Scientist: The target is a DUF1488 domain-containing protein from Betaproteobacteria, with this sequence: MSQPPFFHEASGTVRFWVEVEGQLVGASVGKETLHYRYRSTATDDEALDTYALHAQDIDDAVRRRVAQGSTEPVMLREFDLRHDAPRP

The starting nanobody is: EVQLVESGGGLVQPGGSLTLSCAASGSTSGISVMAWYRQAPGKKRELVAGITRDGRTNYMDSVKGRFTISRDNAKNSVYLQMNSLRAEDTAVYYCTARVPNRRTLVLFPYWGQGTLVTVSS

Modelled complex:
């Protein structure tokens, strides 16, 4: 049973869990990373909305990081979210 | 709680068109993102298209140019116009709505029961 994603104000991150081979992997992505990668301009911080809109791609980035040897918590960077990143 | 009811699924020939609708009811004022997912037999559920309250969209690559997501915030409804349908579009299509809790900042997902789309000769 996965936990719903949430925004952690103190760190400025969306925190979420991705199922990888039957196991849940905890991950995070910063609001500025989401803003830069998915929005070129914004007047408001809508980090949860941006996560939700792109959740499949973001979760896949976590899966790629795990396939490459990362362990939880997987802290995504903008590079991890590129369309041309290696696939697991 | 939010309740989601999909409609518009059915049998259609390749190259045909179909419009899916999803109406949200209940505590709908907080809905942020609405989206369509699909799941074909034996395959993982995948995002087809999503739309934010302010109209930003995301589409999976294989449906770009063929499918259009739209949203009526006054009716709390989302629509998927599917054109140029192909056999590989056959799946159960699920509507989703995501609702952030403003106090806890948790993003809670709601799902519909699904509507079947079959693309066959």
């Amino acid at each position: 049973m996965s936990q719903p994603p949430f925004f952690h104000e103190a760190s400025g991150t969306v925190r979420f869990w991705v199922e990888v081979e039957g196991q849940l992997v905890g991950a995070s992505v910063g609001k500025e990373t989401l803003h830069y990668r998915y929005r070129s301009t914004a007047t408001d911080d809508e980090a949860l909305d941006t996560y939700a809109l792109h959740a499949q791609d973001i979760d896949d980035a976590v899966r790629r990081r795990v396939a490459q040897g990362s362990t939880e918590p997987v802290m995504l960077r903008e590079f991890d979210l590129r369309h041309d990143a290696p696939r697991p | 709680e939010v309740q989601l009811v999909e409609s518009g699924g059915g049998l259609v020939q390749p190259g045909g068109s179909l419009t899916l609708s999803c109406a949200a009811s209940g505590s709908t004022s907080g809905i942020s993102v609405m989206a369509w997912y699909r799941q074909a037999p034996g395959k993982k559920r995948e995002l087809v298209a999503g739309i934010t309250r302010d109209g930003r969209t995301n589409y999976m690559d294989s449906v770009k140019g063929r499918f259009t997501i739209s949203r009526d915030n006054a009716k709390n409804s989302v629509y998927l116009q599917m054109n140029s349908l192909r056999a590989e579009d056959t799946a159960v299509y699920y509507c989703t709505a995501r609702v952030p809790n403003r106090r806890t900042l948790v993003l809670f997902p709601y799902w519909g029961q699904g509507t079947l789309v079959t693309v066959s000769s």

Colleague: Every structure and every effect on binding described here comes from computation, not from experiment.

Scientist: With each chain numbered sequentially, the first mutation is V to Y at position 33 of the binder, in CDR1. The valine rests against target D49 and A52. What happens?

Colleague: The variant is a far poorer predicted binder. It has no reliable placement on the target, which suggests that tyrosine is too large for the site.

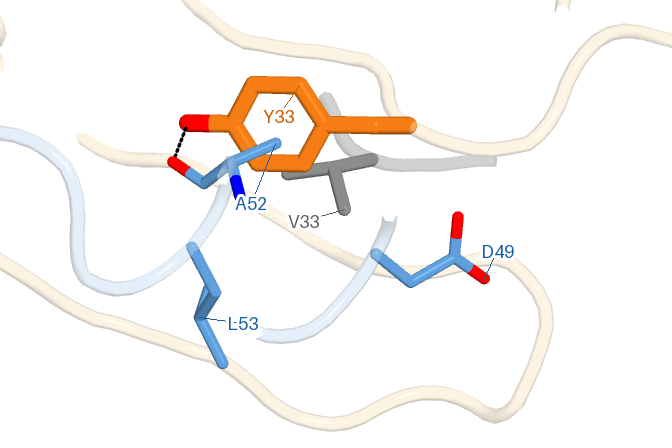
V to Y at position 33 is shown with target D49, A52 and L53, with the old side chain gray, the new one orange and target residues blue. The close-ups each come from a single predicted structure, whose polar contacts are dashed; the text counts only contacts that most of the models share.

Scientist: Next come S to G at position 32, T to G at 57, L to V at 107 and F to Y at 108. What do the old residues touch, and what is the result?

Colleague: Binder S32 hydrogen-bonds to target D49, while T57 and F108 graze target L53 and P4, respectively. Binder L107 shares a backbone hydrogen bond with target P5 and lies against P5 and L48. The combination is a much poorer predicted binder, with no dependable pose. Lost contacts or added flexibility could be responsible, but no single mutation can be blamed.

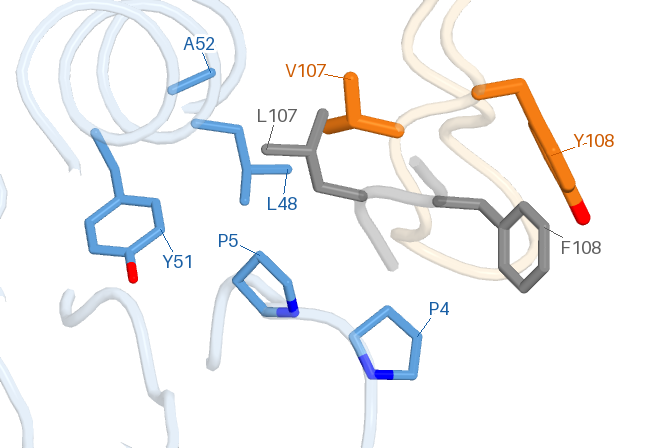
L to V at position 107 and F to Y at 108 appear with target P4, P5, L48, Y51 and A52.

Scientist: What about R to I at position 98, where the CDR3 arginine leans on target A52?

Colleague: That is about as good a predicted binder, so the parent sequence stays. Isoleucine still meets A52, and binder L107 gains contact with target Y51. The positive charge seems dispensable.

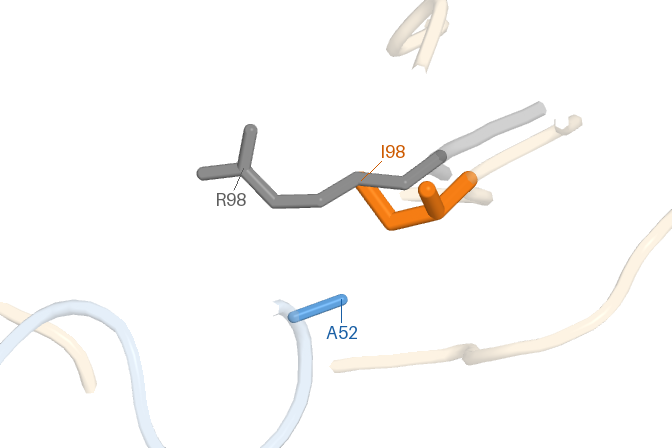
R to I at position 98 is drawn beside target A52.

Scientist: Back at the valine against target D49 and A52, how does V to R at position 33 fare?

Colleague: It makes a far poorer predicted binder, and no convincing complex emerges. Arginine could in principle pair with D49, but as with tyrosine, there is probably too little room.

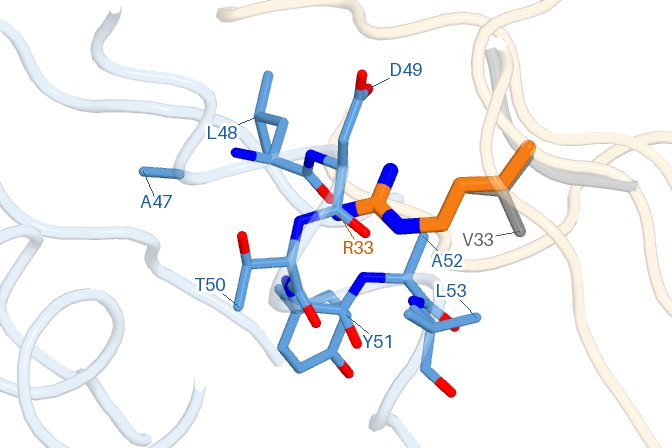
V to R at position 33 is laid onto the earlier design's pose, beside target residues A47 through L53.

Scientist: In CDR3, binder V106 touches target P4 and F6. What does V to E at position 106 do?

Colleague: This is a better predicted binder, and it becomes the parent sequence. Glutamate keeps both contacts and adds a hydrogen bond to target Q3, which may explain the gain.

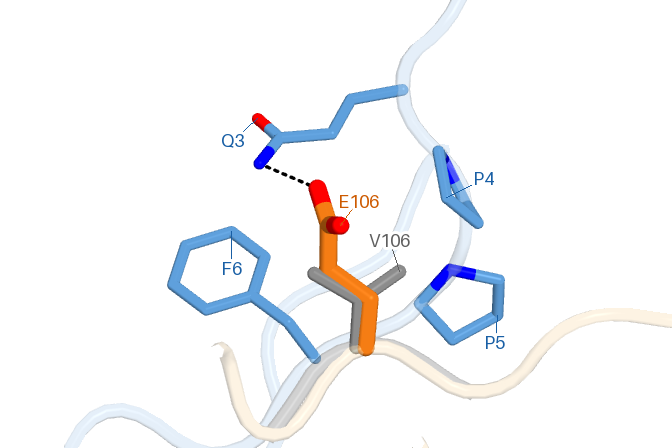
V to E at position 106 is shown with target Q3, P4, P5 and F6.

Scientist: And N to D at position 58? This CDR2 asparagine hydrogen-bonds to the backbone of target L53 and sits against L53 and H54.

Colleague: The result is a much poorer predicted binder, with no trustworthy pose. Aspartate is similar in shape but is charged and cannot donate a hydrogen bond, so the amide probably matters.

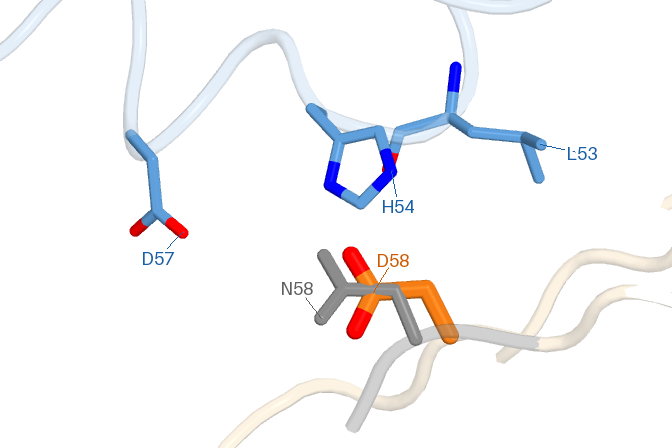
N to D at position 58 appears with target L53, H54 and D57.

Scientist: The next round is E to W at position 106, replacing the glutamate that bonds to target Q3 and touches P4 and F6. How does it compare?

Colleague: It is a poorer predicted binder than the parent sequence. Tryptophan still meets P4 and F6 but loses the bond to Q3, and its larger surface apparently does not compensate.

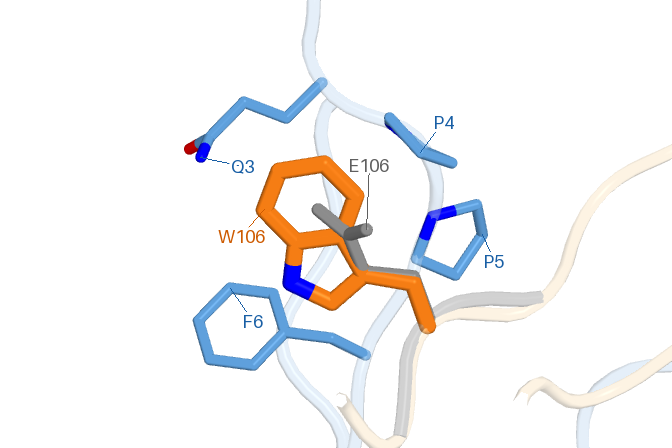
E to W at position 106 is drawn with target Q3, P4, P5 and F6.

Scientist: What about L to Y at position 107? The leucine now contacts target L48 and A52, besides its backbone bond to P5.

Colleague: Tyrosine gives a poorer predicted binder. It keeps those interactions, presses against target P5 and hydrogen-bonds to D49, so the contacts do not explain the decline.

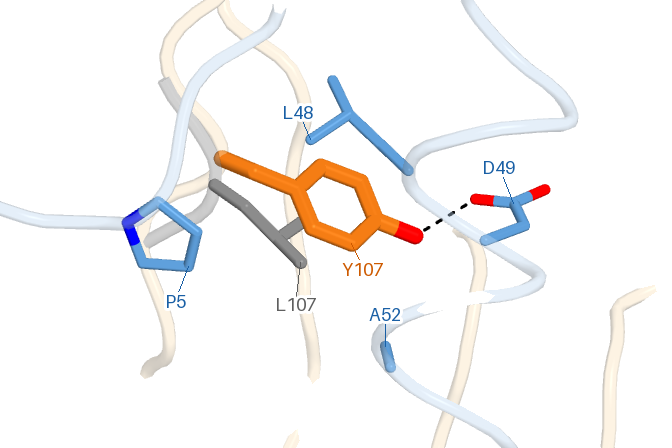
L to Y at position 107 is shown among target P5, L48, D49 and A52.

Scientist: Binder D54, in CDR2, lies near another negative charge, target E46. What follows from D to G at position 54?

Colleague: The variant is neither a better nor a poorer predicted binder, and it is not kept. Glycine makes no lasting target contact. Binder R56 gains contact with target S40 and binder N58 bonds to target H54, while binder L107 leaves target A52. These shifts may cancel, or the repulsion may be minor.

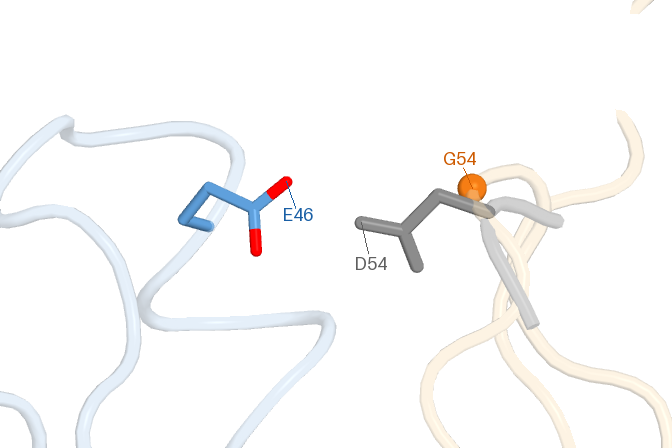
D to G at position 54 appears beside target E46.

Scientist: And I to L at position 51, a CDR2 residue that only brushes target L53?

Colleague: It is a comparable predicted binder, so isoleucine stays. Leucine makes similarly faint contact, as might be expected of so mild a swap. Binder N58 again bonds to target H54, without evident benefit.

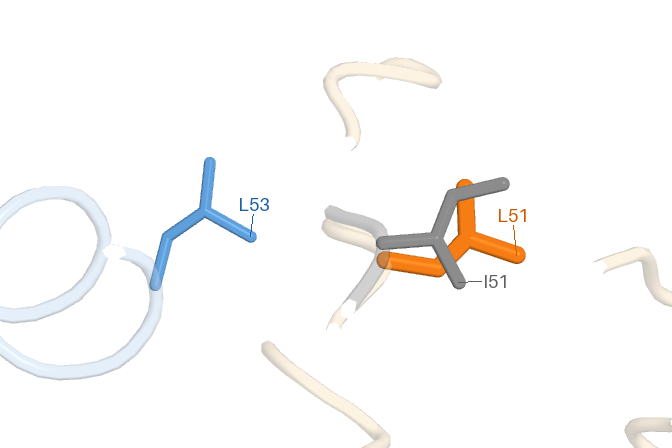
I to L at position 51 is drawn with target L53.

Scientist: Then there is L to I at position 105, in CDR3. The leucine pairs its backbone with target F7 and rests on F7 and E9. What happens?

Colleague: That yields a far poorer predicted binder. Isoleucine retains those contacts, and although binder L107 loses target A52, that also happens without penalty when position 54 becomes glycine. The contacts leave the drop unexplained, though branching next to the backbone might strain the pairing.

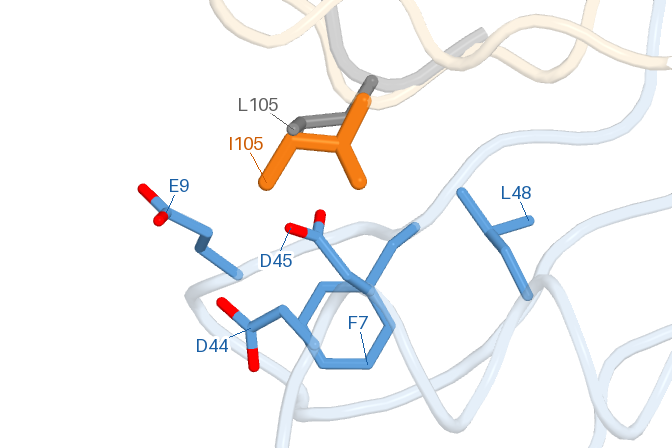
L to I at position 105 is shown with target F7, E9, D44, D45 and L48.

Scientist: Returning to the arginine against target A52, what about R to F at position 98?

Colleague: Phenylalanine makes a better predicted binder and joins E106 in the parent sequence. It still touches A52, and its flat ring may cover that small side chain better than arginine or isoleucine does. Binder E106 loses its bond to target Q3, so that bond appears nonessential.

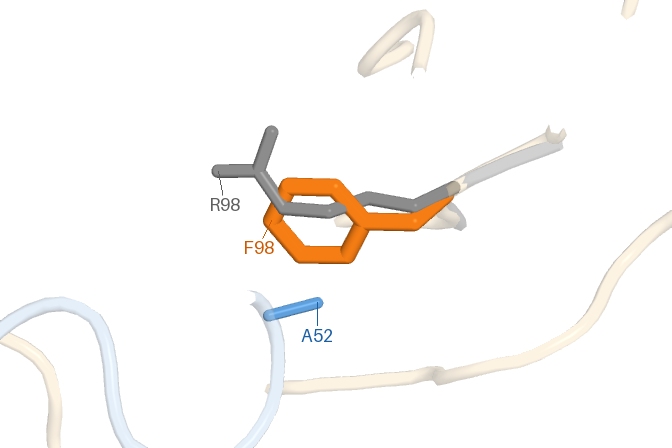
R to F at position 98 appears next to target A52.

Scientist: Now take D to R at position 54, P to L at 100, E to I at 106 and P to T at 109. Where do these sit, and how do they fare together?

Colleague: Binder D54 is near the like-charged target E46. In CDR3, P100 skims target L48, E106 touches target P4 and F6, and P109 has no consistent partner. The variant is a better predicted binder, and all four mutations enter the parent sequence.

Binder R54 and T109 make no stable target contact, L100 still skims target L48, and I106 retains only target P4. Binder R56 gains a hydrogen bond to target T50. Removing two negative charges near an acidic surface may help, but the contributions cannot be separated, and removing D54 alone is neutral in the glycine variant.

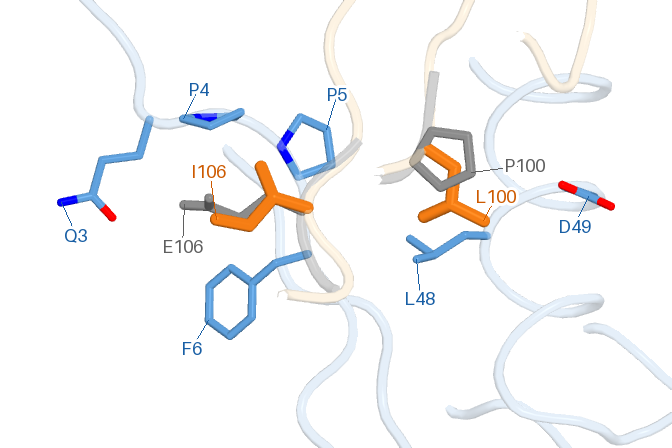
E to I at position 106 and P to L at 100 are shown with target Q3 through F6, L48 and D49.

Scientist: What does I to F at position 51 do, given that the isoleucine just grazes target L53?

Colleague: It produces a poorer predicted binder. The ring hardly reaches L53 either, and binder L107 loses a contact it has with target Y51 in the parent sequence. The added bulk may disturb the interface indirectly.

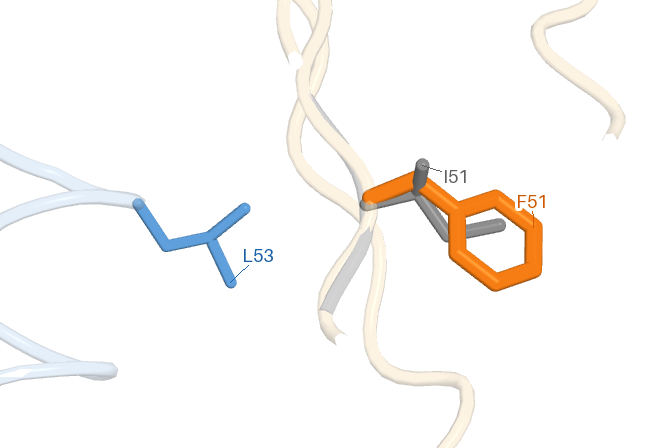
I to F at position 51 is drawn beside target L53.

Scientist: Another round combines G to S at position 30, M to F at 34, F to Y at 98 and I to Q at 106. The first two, in CDR1, lack regular target contact, while F98 meets target A52 and I106 meets target P4. What is the outcome?

Colleague: It is roughly as good a predicted binder, and the parent sequence stands. The new residues keep the same contact pattern, which may be why, although binder V33 loses a contact with target L53.

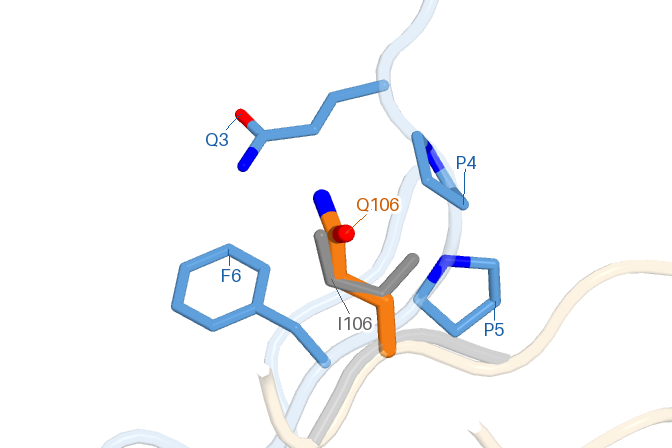
I to Q at position 106 appears with target Q3, P4, P5 and F6.

Scientist: How about M to F at position 34, R to K at 53, F to Y at 98 and I to R at 106? Of the old residues, only F98 and I106 consistently touch the target, at A52 and P4.

Colleague: As a predicted binder it is about level with the parent sequence, and it is not adopted. Binder F34 and K53 have no steady partners, Y98 keeps target A52, and R106 reaches target P4 and F6. Position 106 seems to accept quite varied chemistry.

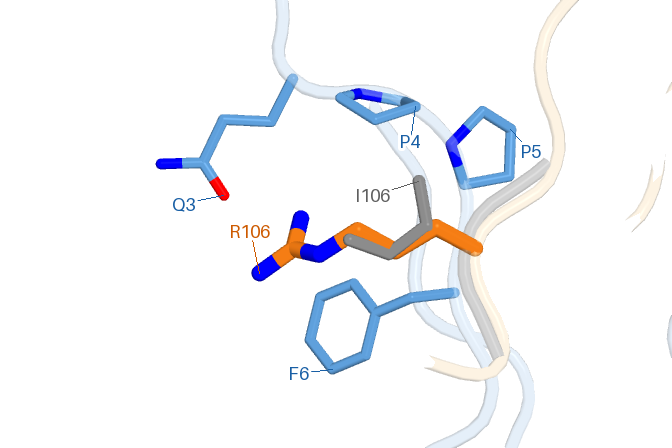
I to R at position 106 is shown with target Q3, P4, P5 and F6.

Scientist: Consider S to T at position 32, T to S at 52, F to S at 98 and L to V at 107. What is there beforehand, and what results?

Colleague: Binder S32 bonds to target D49, T52 rests on target L53, and F98 on target A52. Binder L107 has its backbone bond to target P5 and touches P5, Y51 and A52. The mutations give a poorer predicted binder.

Both hydrogen bonds survive, and T32 also lies against target D49. However, binder S52 and S98 scarcely reach their partners, and V107 keeps only target P5. Binder V33 loses target D49, and binder F108 loses target P4. Shortening three side chains together probably loosens the fit.

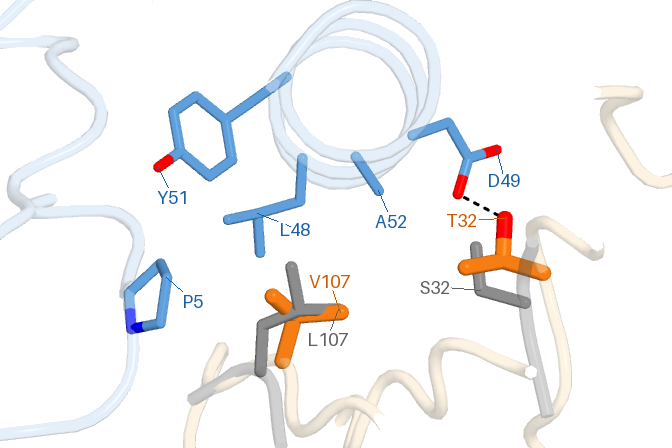
L to V at position 107 and S to T at 32 appear with target P5, L48, D49, Y51 and A52.

Scientist: Which design ranks highest overall?

Colleague: The one carrying R54, F98, L100, I106 and T109. It is a far better predicted binder than the start, with a confidently modelled interface. Its sequence is: EVQLVESGGGLVQPGGSLTLSCAASGSTSGISVMAWYRQAPGKKRELVAGITRRGRTNYMDSVKGRFTISRDNAKNSVYLQMNSLRAEDTAVYYCTAFVLNRRTLILFTYWGQGTLVTVSS

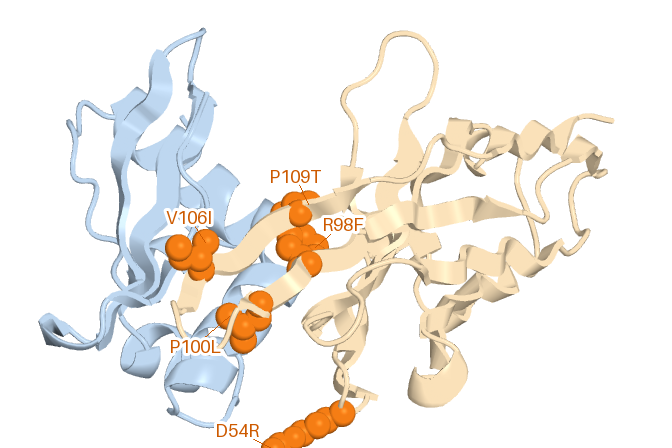
The whole final complex is shown with the target pale blue, the binder pale orange and side chains that differ from the start as orange spheres.

Scientist: So what does this target want from a binder?

Colleague: The predictions favor a CDR3 that pairs its backbone with target F7 and P5 through positions 105 and 107, with leucine at both. They also favor an aromatic ring at 98 against target A52. Position 106 is more permissive: glutamate improves on valine, while isoleucine, glutamine and arginine appear acceptable in combination with other mutations.

Against the target's helical surface, they favor a compact valine at 33 and an asparagine at 58 that bonds to target L53 and H54. In the final model, binder R56 and R102 form salt bridges with target E46 and D45, S32 bonds to target D49, T52 touches target L53, and framework L47 meets target Q56, though none of these five is varied alone.

The predictions argue against bulky residues at binder positions 33 and 51, aspartate at 58, isoleucine at 105, tryptophan at 106 and tyrosine at 107, and against shrinking several contacting side chains at once.